# Nanobody mutations at the interface with a cupin domain protein

The target is a cupin domain-containing protein from the Terrabacteria group.

Target sequence: MSAEDRVYEIFNLNNEISQYPPDPESAARHRAEILVKGETLRVIVVTALAGGTLHEHSAPGPITVQVLEGAFTLTIQGEPRQMRAGDIAVVAPRIRHEVTCEEDGAFLLTIAHLSYKPDQGNN

Starting nanobody, numbered sequentially along the chain: QVQLQESGGGLVQAGGSLRLSCAASGRTFSNYDMGWFRKAPGKEREFVAAIDWSGDSTYYADSVKGRFAFSRDNAKNTVYLQMNSLKPEDTAVYYCVAAILLGLSDFRERHVDYWGQGTQVTVSS

Modelled complex:
């Protein structure tokens, strides 16, 4: 049965973090690995070293940033917010954001892909 | 499922220019970040450039910064790579790619959802 046919998948995030440490010689200082590669949902584990920056980006749909280990700064509209293990941020569609690693760690990124826009309100 | 088709490759003299196009077919093209990778003989495939789903942000490999410009036209489901001041070292097969990325600066082969078939660019000295 292919992954496209499954009704559910279960991951252990501690195991995933252990399998994908960032390369300390990499200029990016982070590593992103896709756990779920669906048509409407993407789930990514990101491991990072202090000083690593996931440069400003946006998504067409809403995202979550859930810190699993370490410490990160989430910057939205020029406003930095400190996040630690157990914190989760929800970012509205199209809002630009940047994530900086303050202490070596990992976060879980969930991306919803909105494949259509409602006509309600004629935005 | 997205199908990608490159065009615009060919033979050009050093210092010249080429414009690569990549047409996408399938639904939801505008949901994807897009990129270019290239493969030269005897070398590993390497990242060239990326553009986010909206077209507002681009990111370039150091070797092409200032010479290449990446753009997209979501109404036409097409992306373009303008390659100026070409050097013999730019000789490669260029692959258009689609992905959903956290950010453009860590765009790896393992993140690619869809690959084009490639178009040859040859820069003569």
């Amino acid at each position: 049965m292919s992954a496209e046919d499954r009704v559910y998948e279960i991951f252990n995030l501690n195991n995933e973090i252990s399998q994908y440490p960032p390369d300390p010689e990499s200029a990016a200082r982070h590593r992103a690995e896709i756990l779920v590669k669906g048509e409407t949902l993407r789930v990514i584990v990101v491991t990072a070293l202090a000083g690593g920056t996931l440069h400003e980006h946006s998504a067409p749909g809403p995202i979550t940033v859930q810190v699993l280990e370490g410490a990160f700064t989430l910057t939205i509209q020029g406003e930095p917010r400190q996040m630690r293990a157990g914190d989760i941020a929800v970012v509205a569609p199209r809002i630009r954001h940047e994530v900086t690693c303050e202490e070596d760690g990992a976060f879980l990124l969930t991306i919803a892909h909105l494949s259509y826009k409602p006509d309600q309100g004629n935005n | 499922q997205v199908q990608l088709q490159e065009s615009g490759g060919g033979l050009v003299q050093a210092g010249g220019s080429l414009r690569l196009s990549c047409a996408a077919s399938g639904r939801t093209f505008s949901n994807y970040d897009m990129g270019w990778f290239r493969k030269a003989p005897g070398k590993e495939r390497e990242f060239v450039a990326a553009i986010d789903w909206s077209g507002d942000s681009t990111y370039y490999a150091d070797s092409v910064k200032g010479r290449f410009a990446f753009s997209r036209d979501n109404a036409k489901n097409t992306v373009y790579l303008q390659m100026n001041s070409l050097k013999p070292e730019d000789t490669a097969v260029y692959y258009c790619v689609a992905a959903i990325l956290l950010g453009l600066s860590d765009f790896r082969e393992r993140h690619v959802d869809y690959w084009g078939q490639g178009t040859q660019v040859t820069v003569s000295s």

Every structure and binding outcome described here is computed rather than measured.

## CDR2 and the center of CDR3

Trial 1 mutates the binder from D to Y at position 56, in CDR2, where the aspartate grazes target R96. Predicted affinity falls relative to the starting design, which remains the baseline. The variant has no reliable pose, but losing a negative charge beside an arginine is a plausible cost.

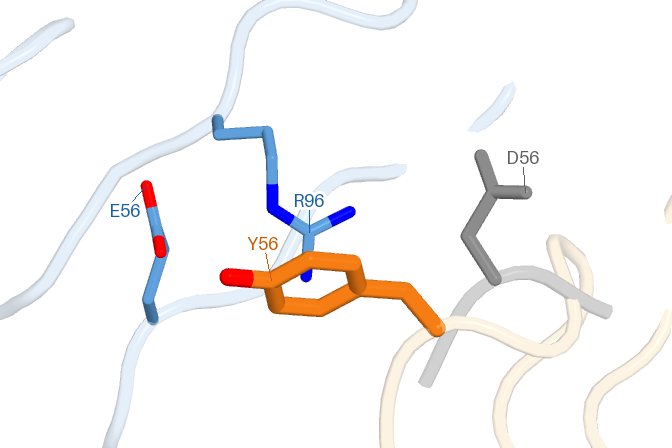
D to Y at position 56 near target E56 and R96, with the old side chain gray, the new one orange and target residues blue. These views use one predicted model apiece and draw its polar contacts as dashes; the discussion ignores those that don't recur across predictions.

Trial 2 combines W to L at position 53 (CDR2) with L to Q at position 102 (CDR3). The tryptophan hydrogen-bonds to target S58 and lies against A59, P60 and R94, while the leucine contacts target L54 and L109. The binder is predicted to bind more tightly, and both mutations enter the baseline. In a shifted pose, binder L53 rests on target A59, and binder Q102 hydrogen-bonds to target H97 while still touching L109. The smaller residue may let the binder reseat, or the amide may suit a partly polar site; the trial cannot separate them.

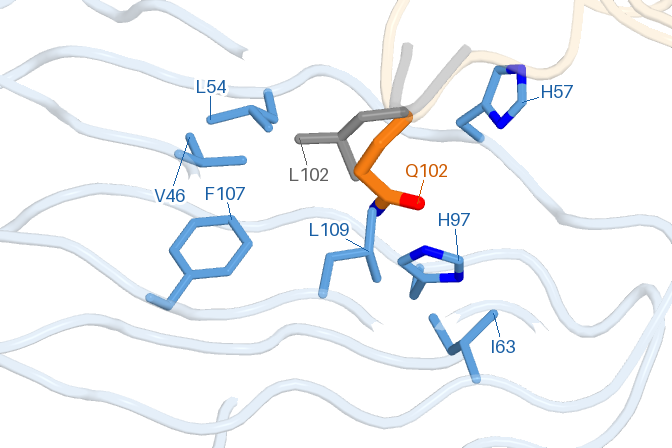
L to Q at position 102, with target L54, H57, H97 and L109.

Trial 3 pairs R to F at position 27 (CDR1) with Q to R at position 102. The arginine has no stable target partner, and the glutamine meets target H97 and L109. The variant shows essentially unchanged predicted binding and is not kept. The pose moves, binder F27 brushes target P118, and binder R102 retains the glutamine's partners while adding hydrogen bonds to the target backbone at L54 and H55. Burying a charge may offset these additions.

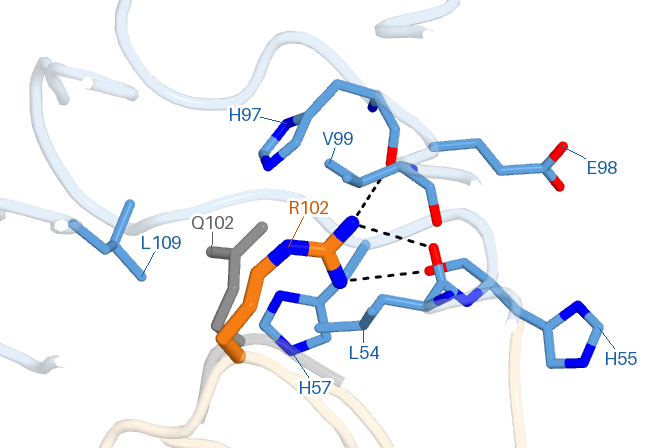
Q to R at position 102, with target L54, H55, H97 and L109.

## CDR1 and CDR3 positions 104 and 105

Trial 4 changes S to D at position 30, where the binder's backbone hydrogen-bonds to target R94. The computed change in binding is negligible, so the baseline stands. The same bond survives a shift in pose, which suggests that the side chain matters little here.

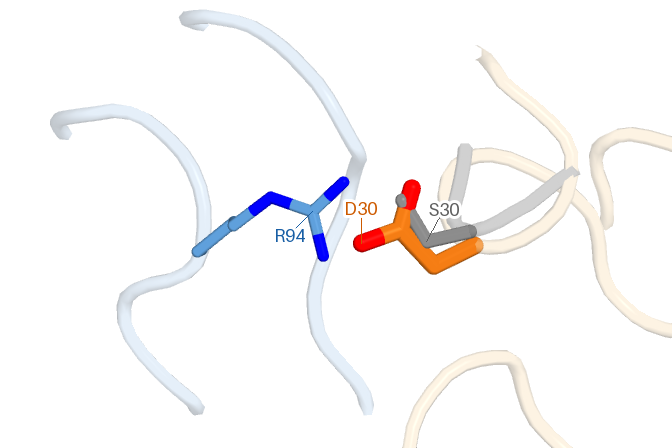
S to D at position 30, beside target R94.

Trial 5 introduces N to F at position 31 and S to R at position 105. The asparagine touches target P60 and hydrogen-bonds to R94 and the L114 backbone; the serine hydrogen-bonds to target H30. Calculations indicate that the pair strongly disfavors complex formation, and it is discarded. No dependable pose emerges. Phenylalanine cannot replace the amide's hydrogen bonds and arginine may crowd target H30, so either could be responsible.

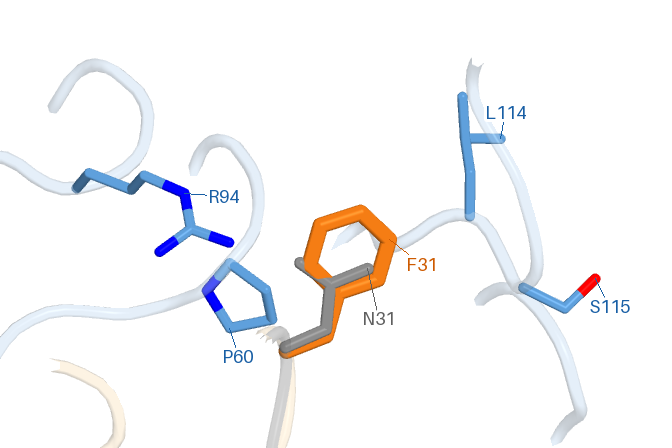
N to F at position 31, overlaid on the baseline pose, with target P60, R94, L114 and S115.

Trial 6 changes L to N at position 104, where the leucine lies against target H57. The predicted hold on the target is far looser, and the leucine stays. The variant cannot be placed with confidence. A short, polar amide is probably a poor substitute for a nonpolar surface against the histidine ring.

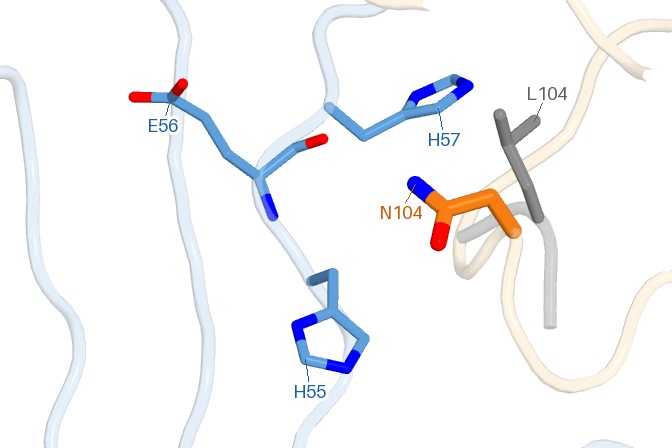
L to N at position 104, with target H55, E56 and H57.

Trial 7 makes N to D at position 31 and S to E at position 105, replacing the residues that meet target P60, R94 and L114, and target H30, respectively. Predicted affinity rises, and this variant becomes the baseline. The pose shifts, and binder D31 forms a salt bridge with target R94 and hydrogen bonds with H113 and S115. Binder E105 reaches target A28 and H30 and hydrogen-bonds to both the side chain and backbone of H55. Carboxylates plausibly complement these arginine and histidine surroundings, though each mutation's share is unresolved in this trial.

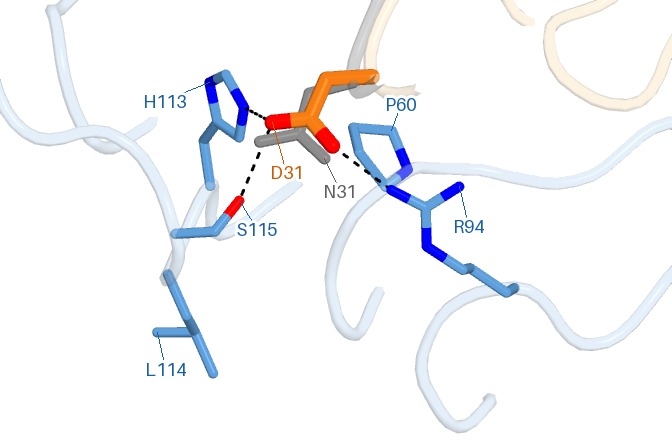
N to D at position 31, with target P60, R94, H113 and S115.

## The flanks of CDR3

Trial 8 changes L to M at position 101, where the leucine makes only slight contact with target H57. The modelled binder holds the target about as tightly, and the mutation is not retained. Binder M101 hydrogen-bonds to target H57 through its backbone and binder I100 gains contacts with target R42 and I111, but binder D31 loses target H113 and S115. These gains and losses may cancel.

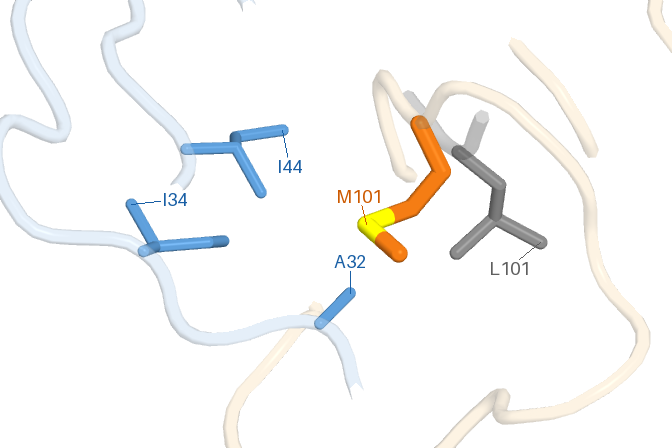
L to M at position 101, with target A32, I34 and I44.

Trial 9 combines G to T at position 26 (CDR1) with H to V at position 111 (CDR3). The glycine has no consistent target contact, whereas the histidine touches target I34 and hydrogen-bonds to the A32 backbone. The variant shows greatly reduced predicted binding and is set aside. With no reliable pose, the cause is uncertain: valine may be too short to cover target I34, or threonine may strain a backbone shape that glycine allows.

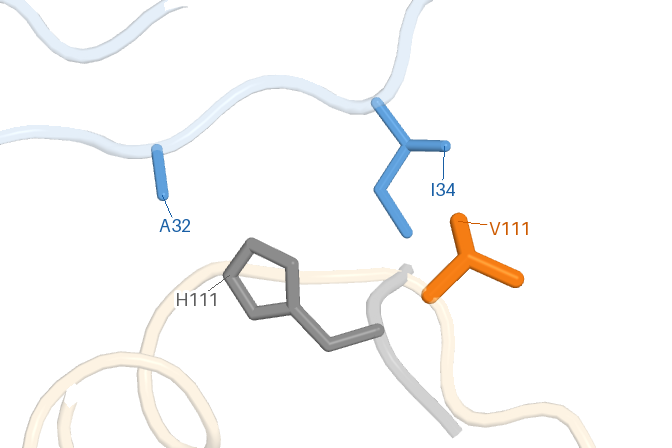
H to V at position 111, overlaid on the baseline pose, with target A32 and I34.

Trial 10 changes H to F at position 111, replacing the same ring beside target A32 and I34. The computed change in binding is an increase, and the mutation joins the baseline. Binder F111 lies against both residues without the hydrogen bond, suggesting that this nonpolar patch prefers a hydrophobic ring. Elsewhere, binder I100 gains target I111 and binder L101 and L104 engage target H57, while CDR2 gives up polar contacts with target E56 and R96.

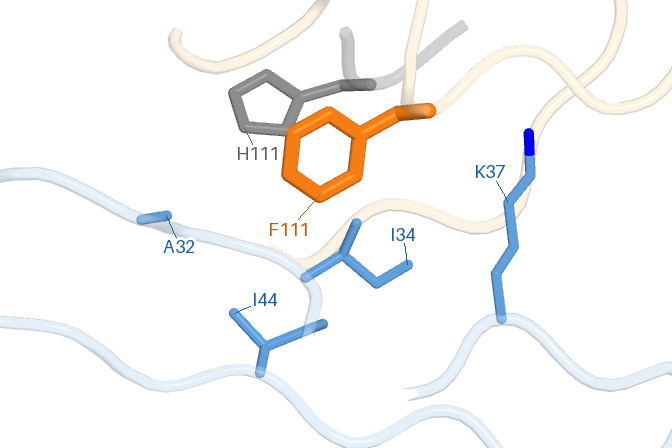
H to F at position 111, with target A32, I34, K37 and I44.

Trial 11 changes D to W at position 113, where the aspartate forms a salt bridge with target R42. Calculations indicate that complex formation is strongly disfavored, so the baseline is unchanged. No trustworthy pose results. The likely reason is the loss of the charge pair, perhaps compounded by the bulk of tryptophan.

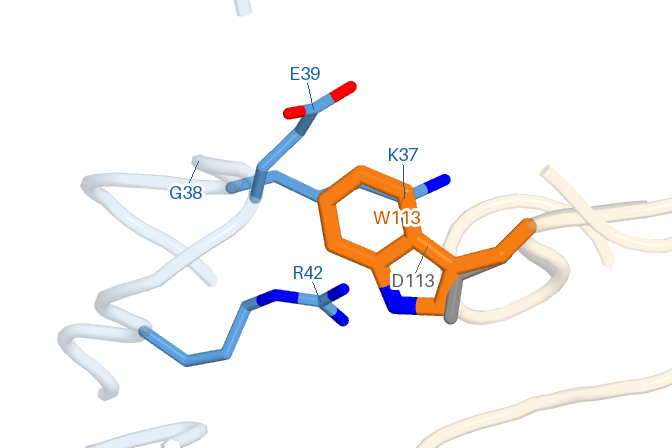
D to W at position 113, overlaid on the baseline pose, with target K37 and R42.

## Contacts around target H30, R42 and R94

Trial 12 reverts E to S at position 105, where the glutamate touches target H30 and hydrogen-bonds to H55. The predicted hold is looser, and the glutamate stays. The serine only grazes target H30, and binder D106 also stops resting against that histidine. This isolated reversion shows that E105 contributes in the model, probably because it is long enough to span both target histidines.

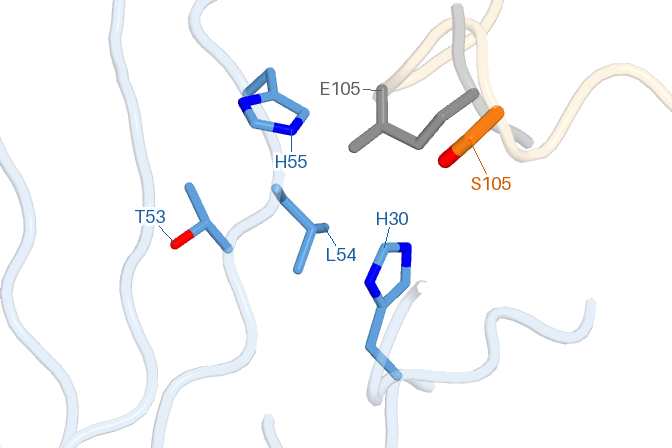
E to S at position 105, with target H30, L54 and H55.

Trial 13 pairs D to E at position 106 with D to S at position 113. The first aspartate hydrogen-bonds to target H30 and touches A32; the second pairs with target R42. Predicted affinity falls sharply, no reliable pose is found, and neither mutation is kept. Since serine is small, lost charge at position 113 is a likelier explanation than crowding there, although the longer side chain at 106 could also contribute.

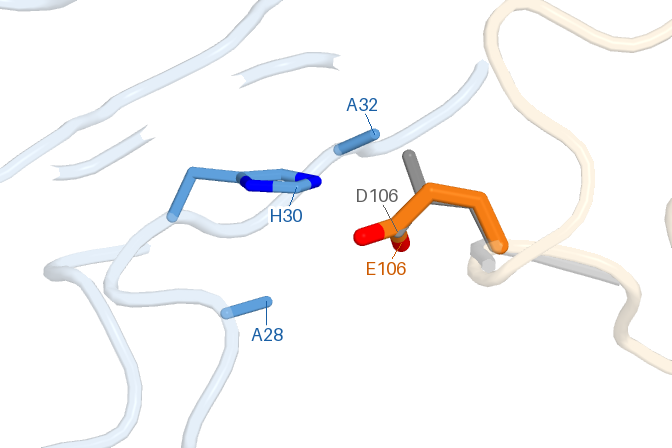
D to E at position 106, overlaid on the baseline pose, with target A28, H30 and A32.

Trial 14 introduces G to Y at position 103 and R to Q at position 110. The glycine just reaches target H57, and the arginine hydrogen-bonds to the target I34 backbone and, through its own backbone, to K37. The binder is predicted to bind less tightly, leaving the baseline in place. Binder Y103 contacts target L54 and F107, while binder Q110 hydrogen-bonds to target E33, touches I34 and keeps the K37 bond. These contacts do not explain the decline.

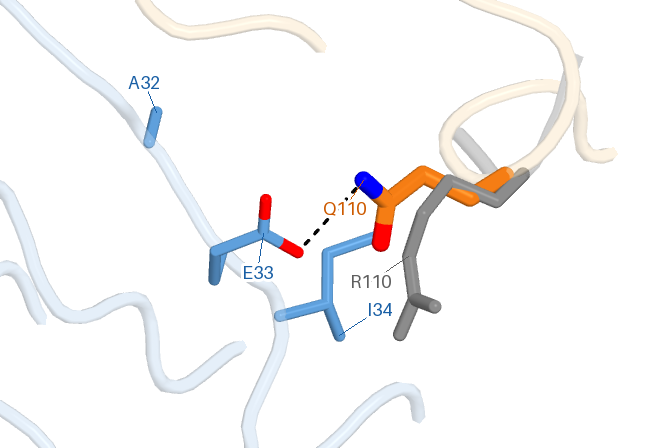
R to Q at position 110, with target A32, E33 and I34.

Trial 15 combines T to S at position 28 (CDR1) with D to L at position 113. The threonine skims target S115, and the aspartate makes the salt bridge to target R42. The variant shows much weaker predicted binding, lacks a dependable pose and is dropped. The mild change at 28 cannot be excluded, but removal of the charge at 113 is the likelier cause, as with tryptophan and serine.

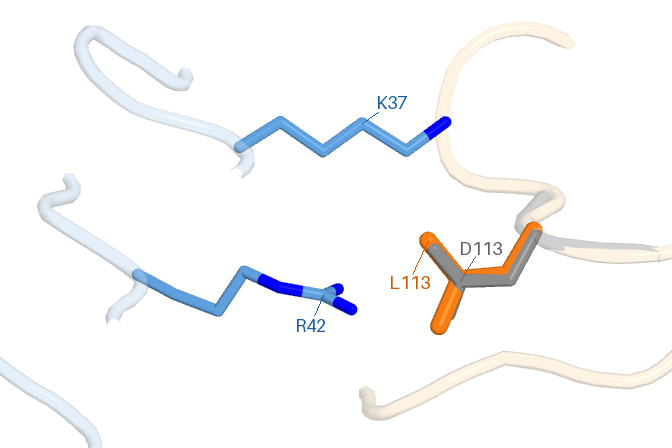
D to L at position 113, overlaid on the baseline pose, with target K37 and R42.

Trial 16 makes D to Q at position 31 and G to Q at position 103. The aspartate engages target P60, R94 and H113, and the glycine lies at the edge of target H57. The computed change in binding is a decrease, so the baseline is retained. Binder Q31 keeps only target P60. Binder Q103 hydrogen-bonds to target H30 and H55, while binder E105 and D106 lose some of their contacts with those histidines. Either the lost salt bridge or competition within CDR3 could account for the result.

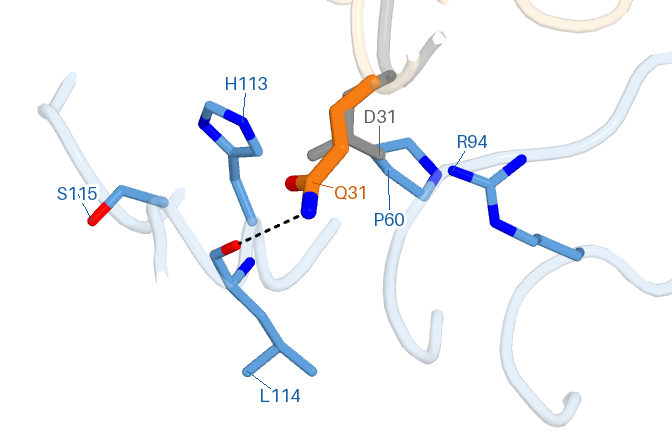
D to Q at position 31, with target P60, R94, H113 and S115.

## What the target wants from a binder

The best design is that of trial 10, carrying D31, L53, Q102, E105 and F111. It is predicted to bind far better than the starting nanobody, with moderate confidence in the modelled interface.

Final sequence: QVQLQESGGGLVQAGGSLRLSCAASGRTFSDYDMGWFRKAPGKEREFVAAIDLSGDSTYYADSVKGRFAFSRDNAKNTVYLQMNSLKPEDTAVYYCVAAILQGLEDFRERFVDYWGQGTQVTVSS

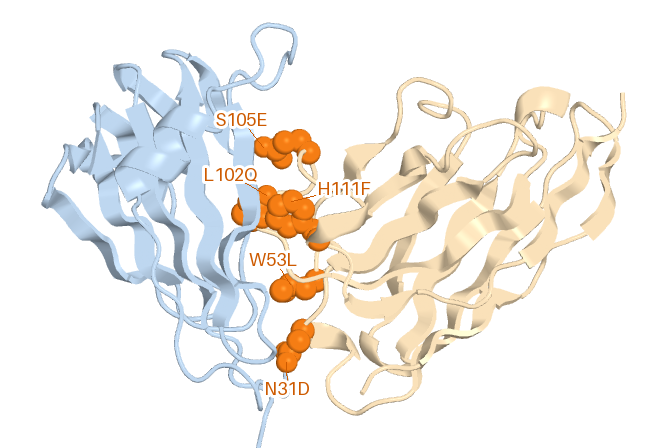
The final complex, with the target pale blue, the binder pale orange and side chains that differ from the start as orange spheres.

The predictions favor acidic binder residues facing the target's arginines and histidines: D113 at R42, E105 at H30 and H55, and probably D31 at R94. They also favor nonpolar side chains in CDR3, with L104 against target H57 and F111 over target A32 and I34. Binder L53 and Q102 are supported only as a pair, while positions 30 and 101, which bond through the backbone, tolerate the substitutions tried.

The models argue against removing the charge at binder position 113, shortening E105 to serine, placing asparagine at 104 or placing tyrosine at 56. Replacing G103 also looks unfavorable, although it is tested only alongside other mutations. Added contacts alone do not ensure better predicted binding, particularly when existing ones are displaced.